# Reading a nanobody interface with Spx

A loop cysteine, flanked by threonine and aspartate, is the most distinctive residue of this site on the regulatory protein Spx from Rhodobacterales. Everything said here about binding comes from computed structures and outcomes, not from measurements.

Target sequence: MKLYGLKTCDTCRKALTNLKNLGFDVEFVDIRADPLPQADLERFAEAFGDDLLNRRSTTWRGLSEDQRQMPPVQLVATYPAVMKRPVIERGDQLYLGWSSQVQARIT

Starting nanobody: QLQLVESGGGLVQAGGSMRLSCAASGSIAGYAFGWHRQAPGKQRELVAAIADTITVYDDSVKGRFTISRDNTKNTVYLQMNSLKVEDTAVYYCARFNGDDEVPLYWGQGTQVTVSS

Numbering is sequential along each chain. Target residues carry the label Spx, and all others belong to the nanobody, whose binding loops are CDR1, CDR2 and CDR3. Each variant is compared with the parent, the best design so far, which stays unless a variant ranks higher.

## G30E + V102E

What do added glutamates in CDR1 and CDR3 do?

Prediction: The pair ranks higher and becomes the parent. G30's backbone hydrogen bond to Spx T8 gives way to E30 packing and forming a salt bridge with Spx R32, despite the like charge of nearby Spx D30. Position 102, previously without a steady contact, grazes Spx R56. R95 loses its salt bridge to Spx D10, and D99 its packing against Spx T58 and T59. Neither swap can be credited alone.

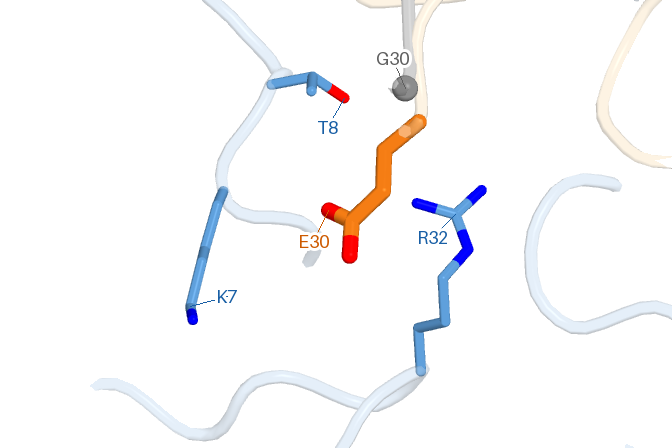
G30E is shown beside Spx K7, T8 and R32, with the old side chain gray, the new one orange and target residues blue. Each close-up shows one of several predicted models, with close polar atoms joined by dashes; the discussion ignores those that don't recur across predictions.

## D100Y

How does an aromatic ring compare with this CDR3 aspartate?

Prediction: The swap is expected to hurt. D100 only brushes Spx R56 and S57, whereas tyrosine packs against Spx N54, and R95 regains its salt bridge. Losing negative charge at an arginine-rich site may outweigh these additions.

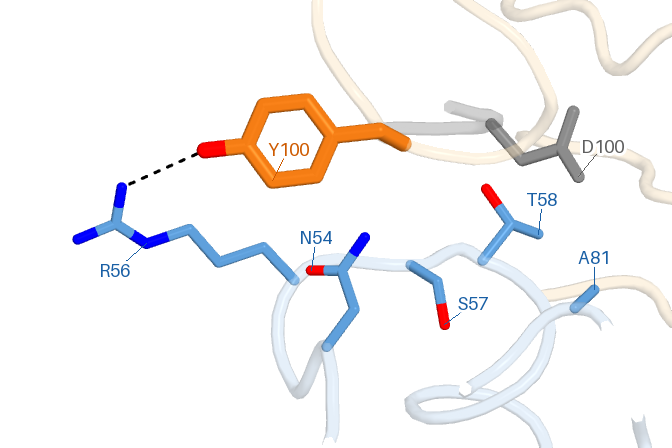
D100Y is shown with Spx N54, R56 and S57.

## G98V

What happens when this CDR3 glycine gains a branched side chain?

Prediction: A large loss is predicted. Glycine lightly touches Spx T8, C9 and R85; valine packs against the first two and makes a backbone hydrogen bond to the third. However, D99 now lies against the like-charged Spx D10, suggesting an unfavorable loop rearrangement.

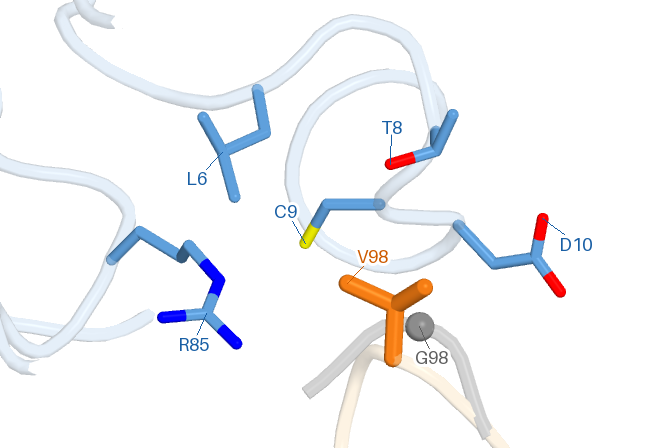
G98V is shown with Spx T8, C9, D10 and R85.

## G98T

How does polar threonine fare at the same position?

Prediction: It ranks far lower. Threonine rests against Spx T8, which glycine only skims. Since polar and nonpolar branches fare alike, glycine's small size or backbone freedom probably matters.

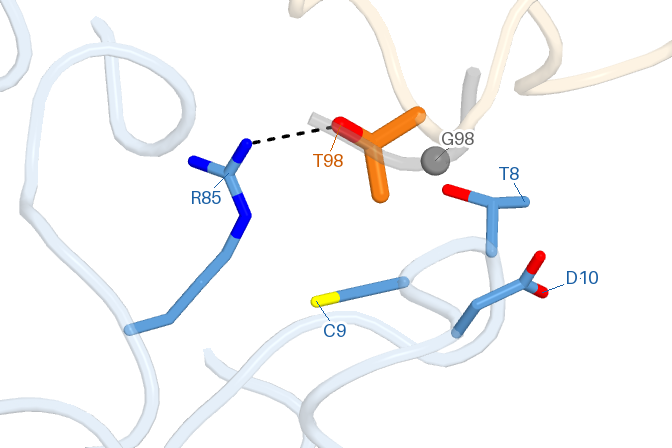
G98T appears beside Spx T8, C9 and R85.

## V56W

What does a much larger hydrophobic residue do in CDR2?

Prediction: Tryptophan is predicted to be deleterious. Like valine, it lies against Spx R61, while R95 recovers its salt bridge and D99 its packing with Spx T58. These contacts do not explain the loss.

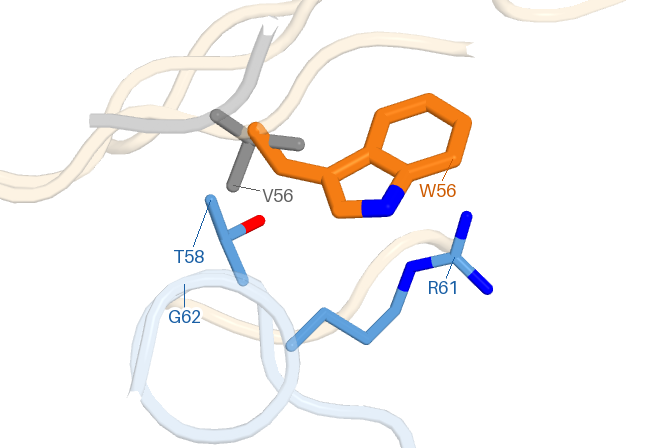
V56W is shown with Spx T58, R61 and G62.

## D99N

What if this CDR3 aspartate keeps its shape but loses its charge?

Prediction: The swap is expected to help, and joins the parent. D99 grazes Spx S57 and R85; asparagine also brushes Spx C9 and N54. G98 gains a backbone hydrogen bond to Spx R85, and E101 packs against Spx N54, so the neutral amide may help its neighbors settle.

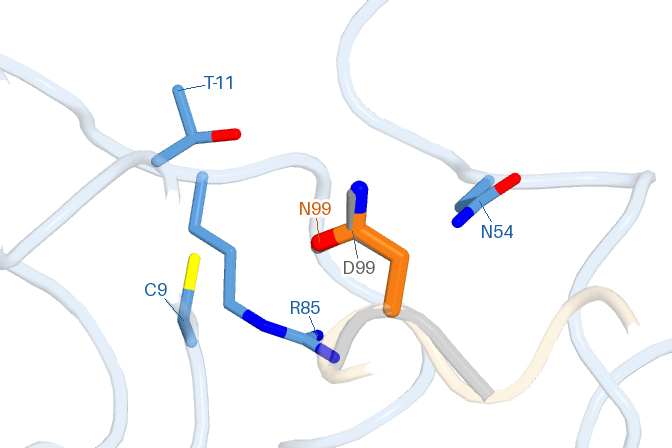
D99N appears among Spx C9, T11, N54 and R85.

## Y31N + D52G

What follows from shrinking one residue each in CDR1 and CDR2?

Prediction: The variant ranks far lower. N31 retains little of tyrosine's packing against Spx T8, and G52 loses aspartate's salt bridge to Spx R32. E30 also stops packing against that arginine, although A32 now meets Spx T58. Either swap could be responsible.

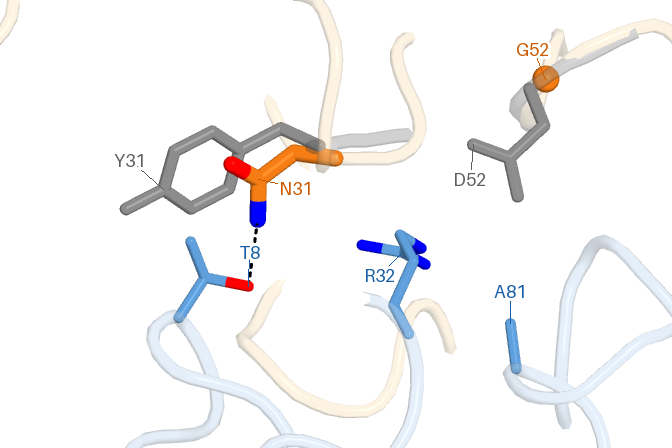
Y31N + D52G is shown with Spx T8, R32 and A81.

## E30G

What does restoring the original CDR1 glycine do?

Prediction: It is predicted to be neutral, and the parent keeps E30. The packing and salt bridge with Spx R32 disappear, but so does the like-charge approach to Spx D30, and E102 gains a salt bridge to Spx R56. These changes may cancel.

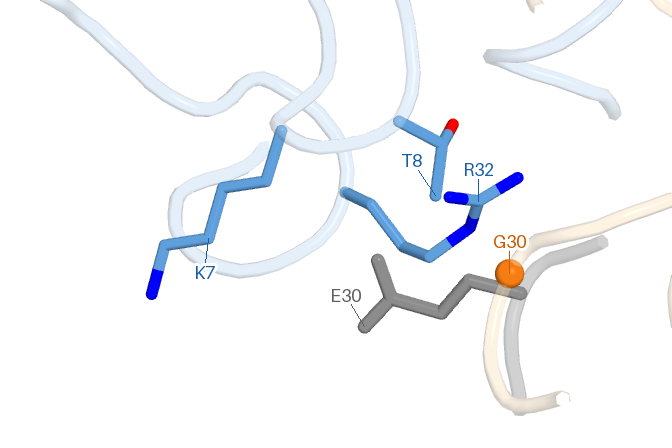
E30G appears beside Spx K7, T8 and R32.

## E101S

How does a short hydroxyl side chain compare with this CDR3 glutamate?

Prediction: Serine brings a predicted loss. It keeps the packing against Spx R56 and adds a backbone hydrogen bond to Spx R61, but gives up glutamate's hydrogen bond and packing with Spx N54. Reach and charge may both count.

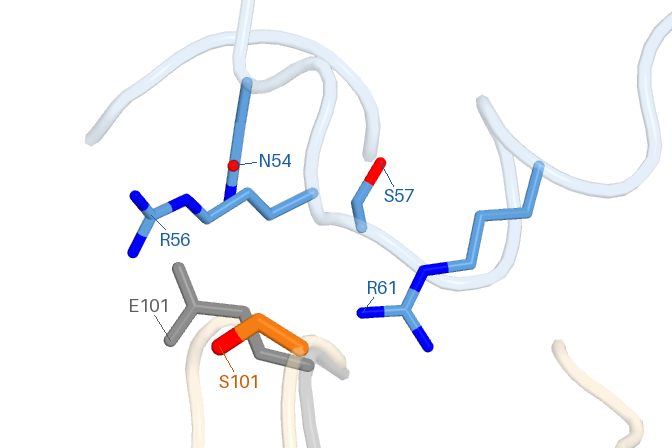
E101S is shown with Spx N54, R56 and R61.

## D100K + E101I

What if adjacent CDR3 acids become basic and hydrophobic?

Prediction: The pair is predicted to be strongly deleterious. In the parent, D100 hydrogen-bonds to Spx T58 and E101 to Spx N54. The variant cannot be placed reliably, so its contacts are unknown. A more positive loop plausibly suits the nearby target arginines poorly.

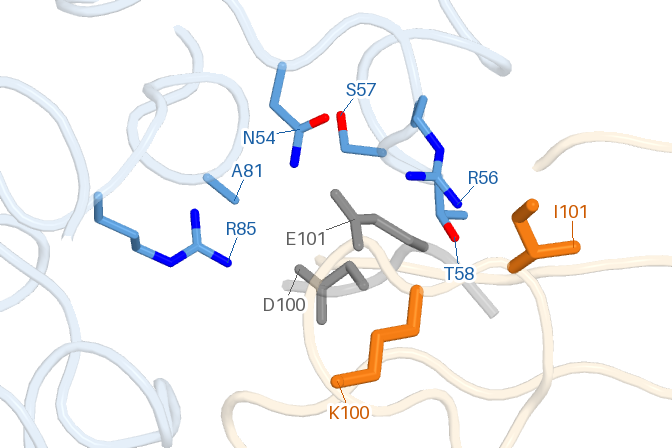
D100K + E101I is laid onto the parent's pose beside Spx N54, R56, T58 and R85.

## A49I

What comes of enlarging this CDR2 alanine?

Prediction: Isoleucine ranks far lower. It packs against Spx T58, which alanine only grazes, and A32 and F96 do likewise. Yet that threonine loses its packing with A51 and a backbone hydrogen bond from D100, suggesting that added bulk displaces more useful contacts.

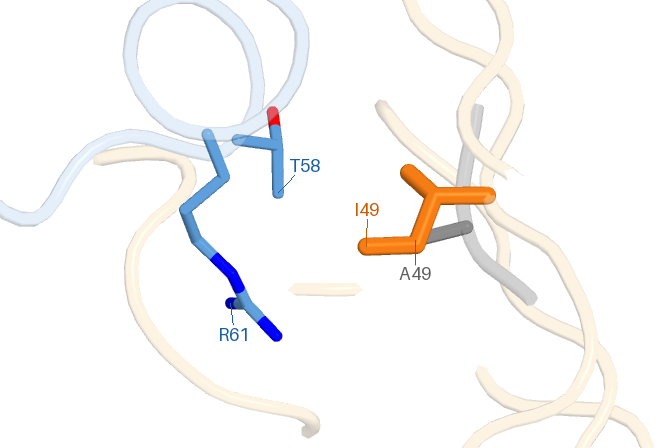
A49I appears beside Spx T58 and R61.

## Y31T

How does threonine compare with the CDR1 tyrosine?

Prediction: It is expected to hurt badly. Both residues pack against Spx T8, and the variant adds an E30 backbone hydrogen bond there and an R95 salt bridge to Spx D10. The contacts leave the loss unexplained, though this single swap suggests that the broad ring matters.

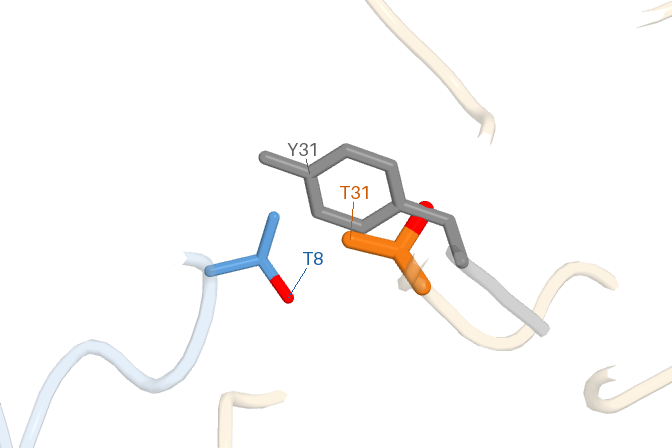
Y31T is shown with Spx T8.

## Y31K + A51T

What do lysine in CDR1 and threonine in CDR2 do together?

Prediction: They bring a large predicted loss. The parent sets Y31 against Spx T8 and A51 against Spx T58, but the variant's placement is too uncertain to read. Losing the ring may contribute, though the swaps are not separated.

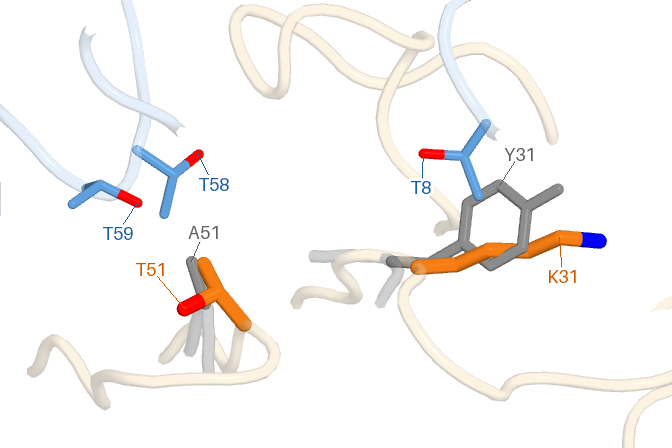
Y31K + A51T appears with Spx T8, T58 and T59.

## E30Y

What if the CDR1 glutamate becomes aromatic?

Prediction: The variant ranks lower. Tyrosine still lies against Spx R32 but cannot form the salt bridge. Because glycine also lacks that bridge and is neutral, ring bulk or the absence of a compensating E102 bridge may be the difference.

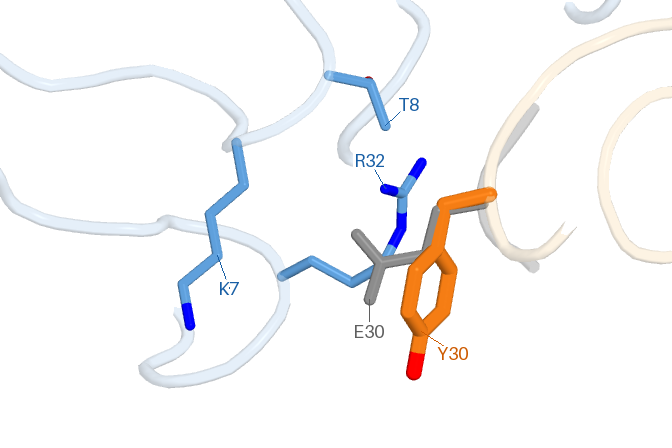
E30Y is shown with Spx K7, T8 and R32.

## A29Y + D100N

How does a new CDR1 ring combine with a CDR3 amide?

Prediction: The combination is expected to hurt. Position 29 still only skims Spx T8, and N100 preserves the backbone hydrogen bonds to Spx T58. The contacts offer no explanation; either added bulk or lost charge could matter.

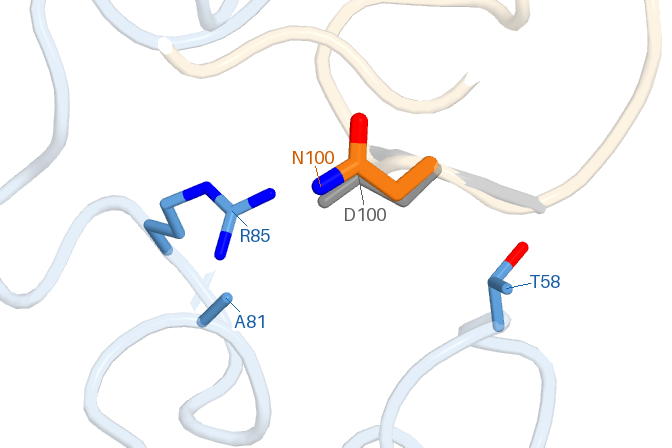
D100N appears beside Spx T58, A81 and R85.

## A32H + G98Y

What happens when rings replace small residues in CDR1 and CDR3?

Prediction: A large loss is predicted. H32 hydrogen-bonds to Spx T58, which alanine only brushes. Y98 keeps the backbone bond to Spx R85 and adds packing against Spx C9 and T11, while D100 loses a hydrogen bond to Spx T58. Earlier variants make the glycine swap a suspect, without clearing histidine.

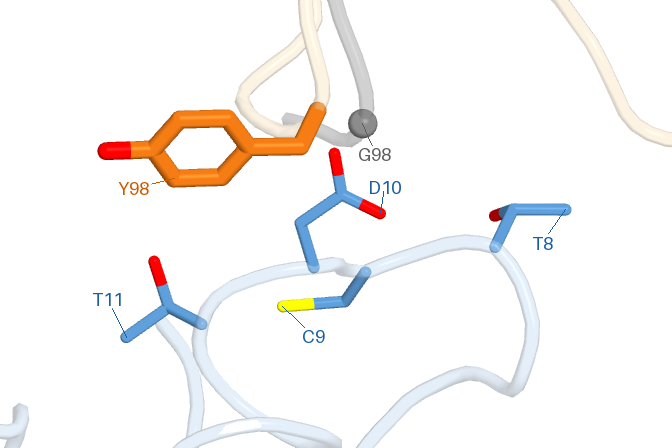
G98Y is shown with Spx T8, C9, D10 and T11.

## A32V

How does valine alone fare at this CDR1 position?

Prediction: It is predicted to be beneficial and is carried forward. Alanine's glancing touch on Spx T58 becomes packing. Valine's extra methyl groups probably fill space beside the threonine without crowding its other partners.

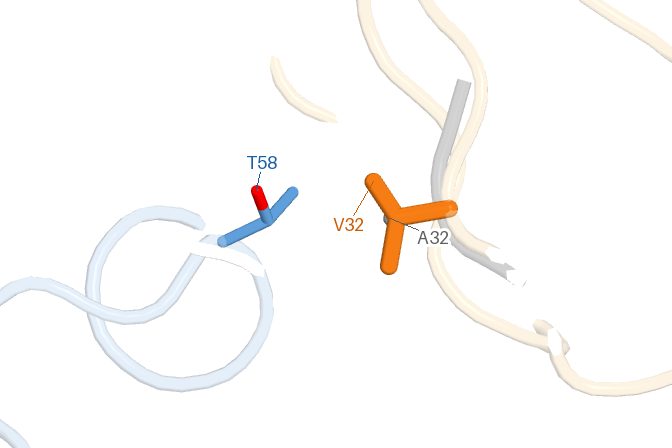
A32V appears beside Spx T58.

## E30T + I54H

What do threonine in CDR1 and histidine in CDR2 do together?

Prediction: The variant ranks far lower. In the parent, E30 forms salt bridges with Spx K7 and R32, and I54 rests on Spx T59 and G62. No dependable arrangement emerges for the variant. The earlier tolerance of E30G points tentatively toward I54H.

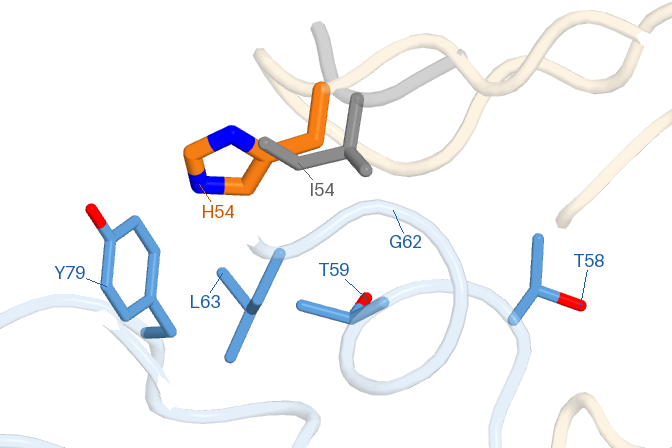
I54H is shown with Spx T58, T59, G62, L63 and Y79.

## A49T

What does a modest polar branch do at this CDR2 alanine?

Prediction: Threonine is predicted to be strongly deleterious. A light touch on Spx T58 becomes packing, but V56 loses its packing against Spx R61. As with isoleucine, extra volume seems to disturb neighboring contacts.

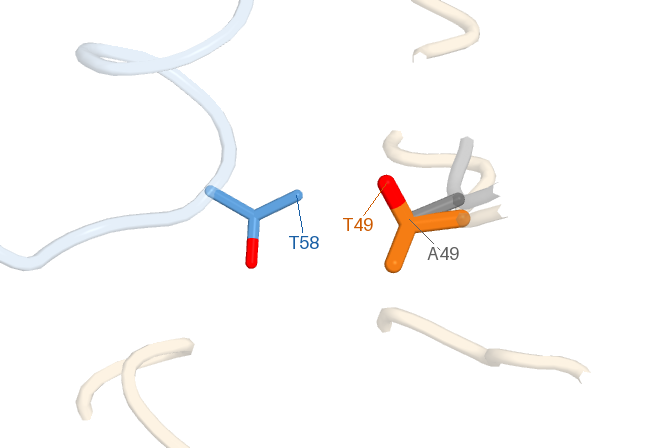
A49T appears beside Spx T58.

## G30E + A32V + D99N + V102E

The best design overall carries these swaps. It ranks far higher than the start, and its predicted interface is confident.

Final nanobody: QLQLVESGGGLVQAGGSMRLSCAASGSIAEYVFGWHRQAPGKQRELVAAIADTITVYDDSVKGRFTISRDNTKNTVYLQMNSLKVEDTAVYYCARFNGNDEEPLYWGQGTQVTVSS

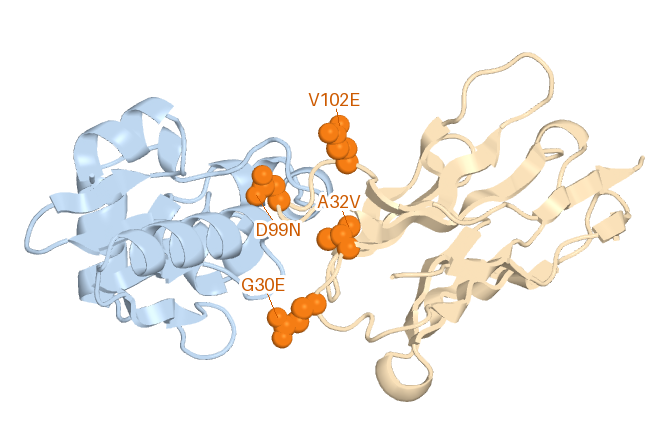
The final complex shows Spx in pale blue and the nanobody in pale orange, with side chains that differ from the start as orange spheres.

## What Spx wants from a binder

The predictions favor closely sized hydrophobic residues along the helix bearing Spx T58: V32 and A51 against that threonine, I54 against Spx T59 and G62, and V56 against Spx R61. They also favor the ring of Y31 on Spx T8.

In CDR3, they favor glycine at 98, a neutral amide at 99 and acids at 100 and 101. Backbone hydrogen bonds link this stretch to Spx R85, N54, T58 and R61, while D100 and E101 form salt bridges with Spx R85 and R56, respectively. In CDR1, E30 pairs with Spx K7 and R32, although glycine does about as well in an earlier parent.

The predictions argue against enlarging A49, V56 or G98, shrinking Y31, or replacing D100 or E101. Extra packing alone is a poor guide to predicted binding, since many variants that add it rank lower.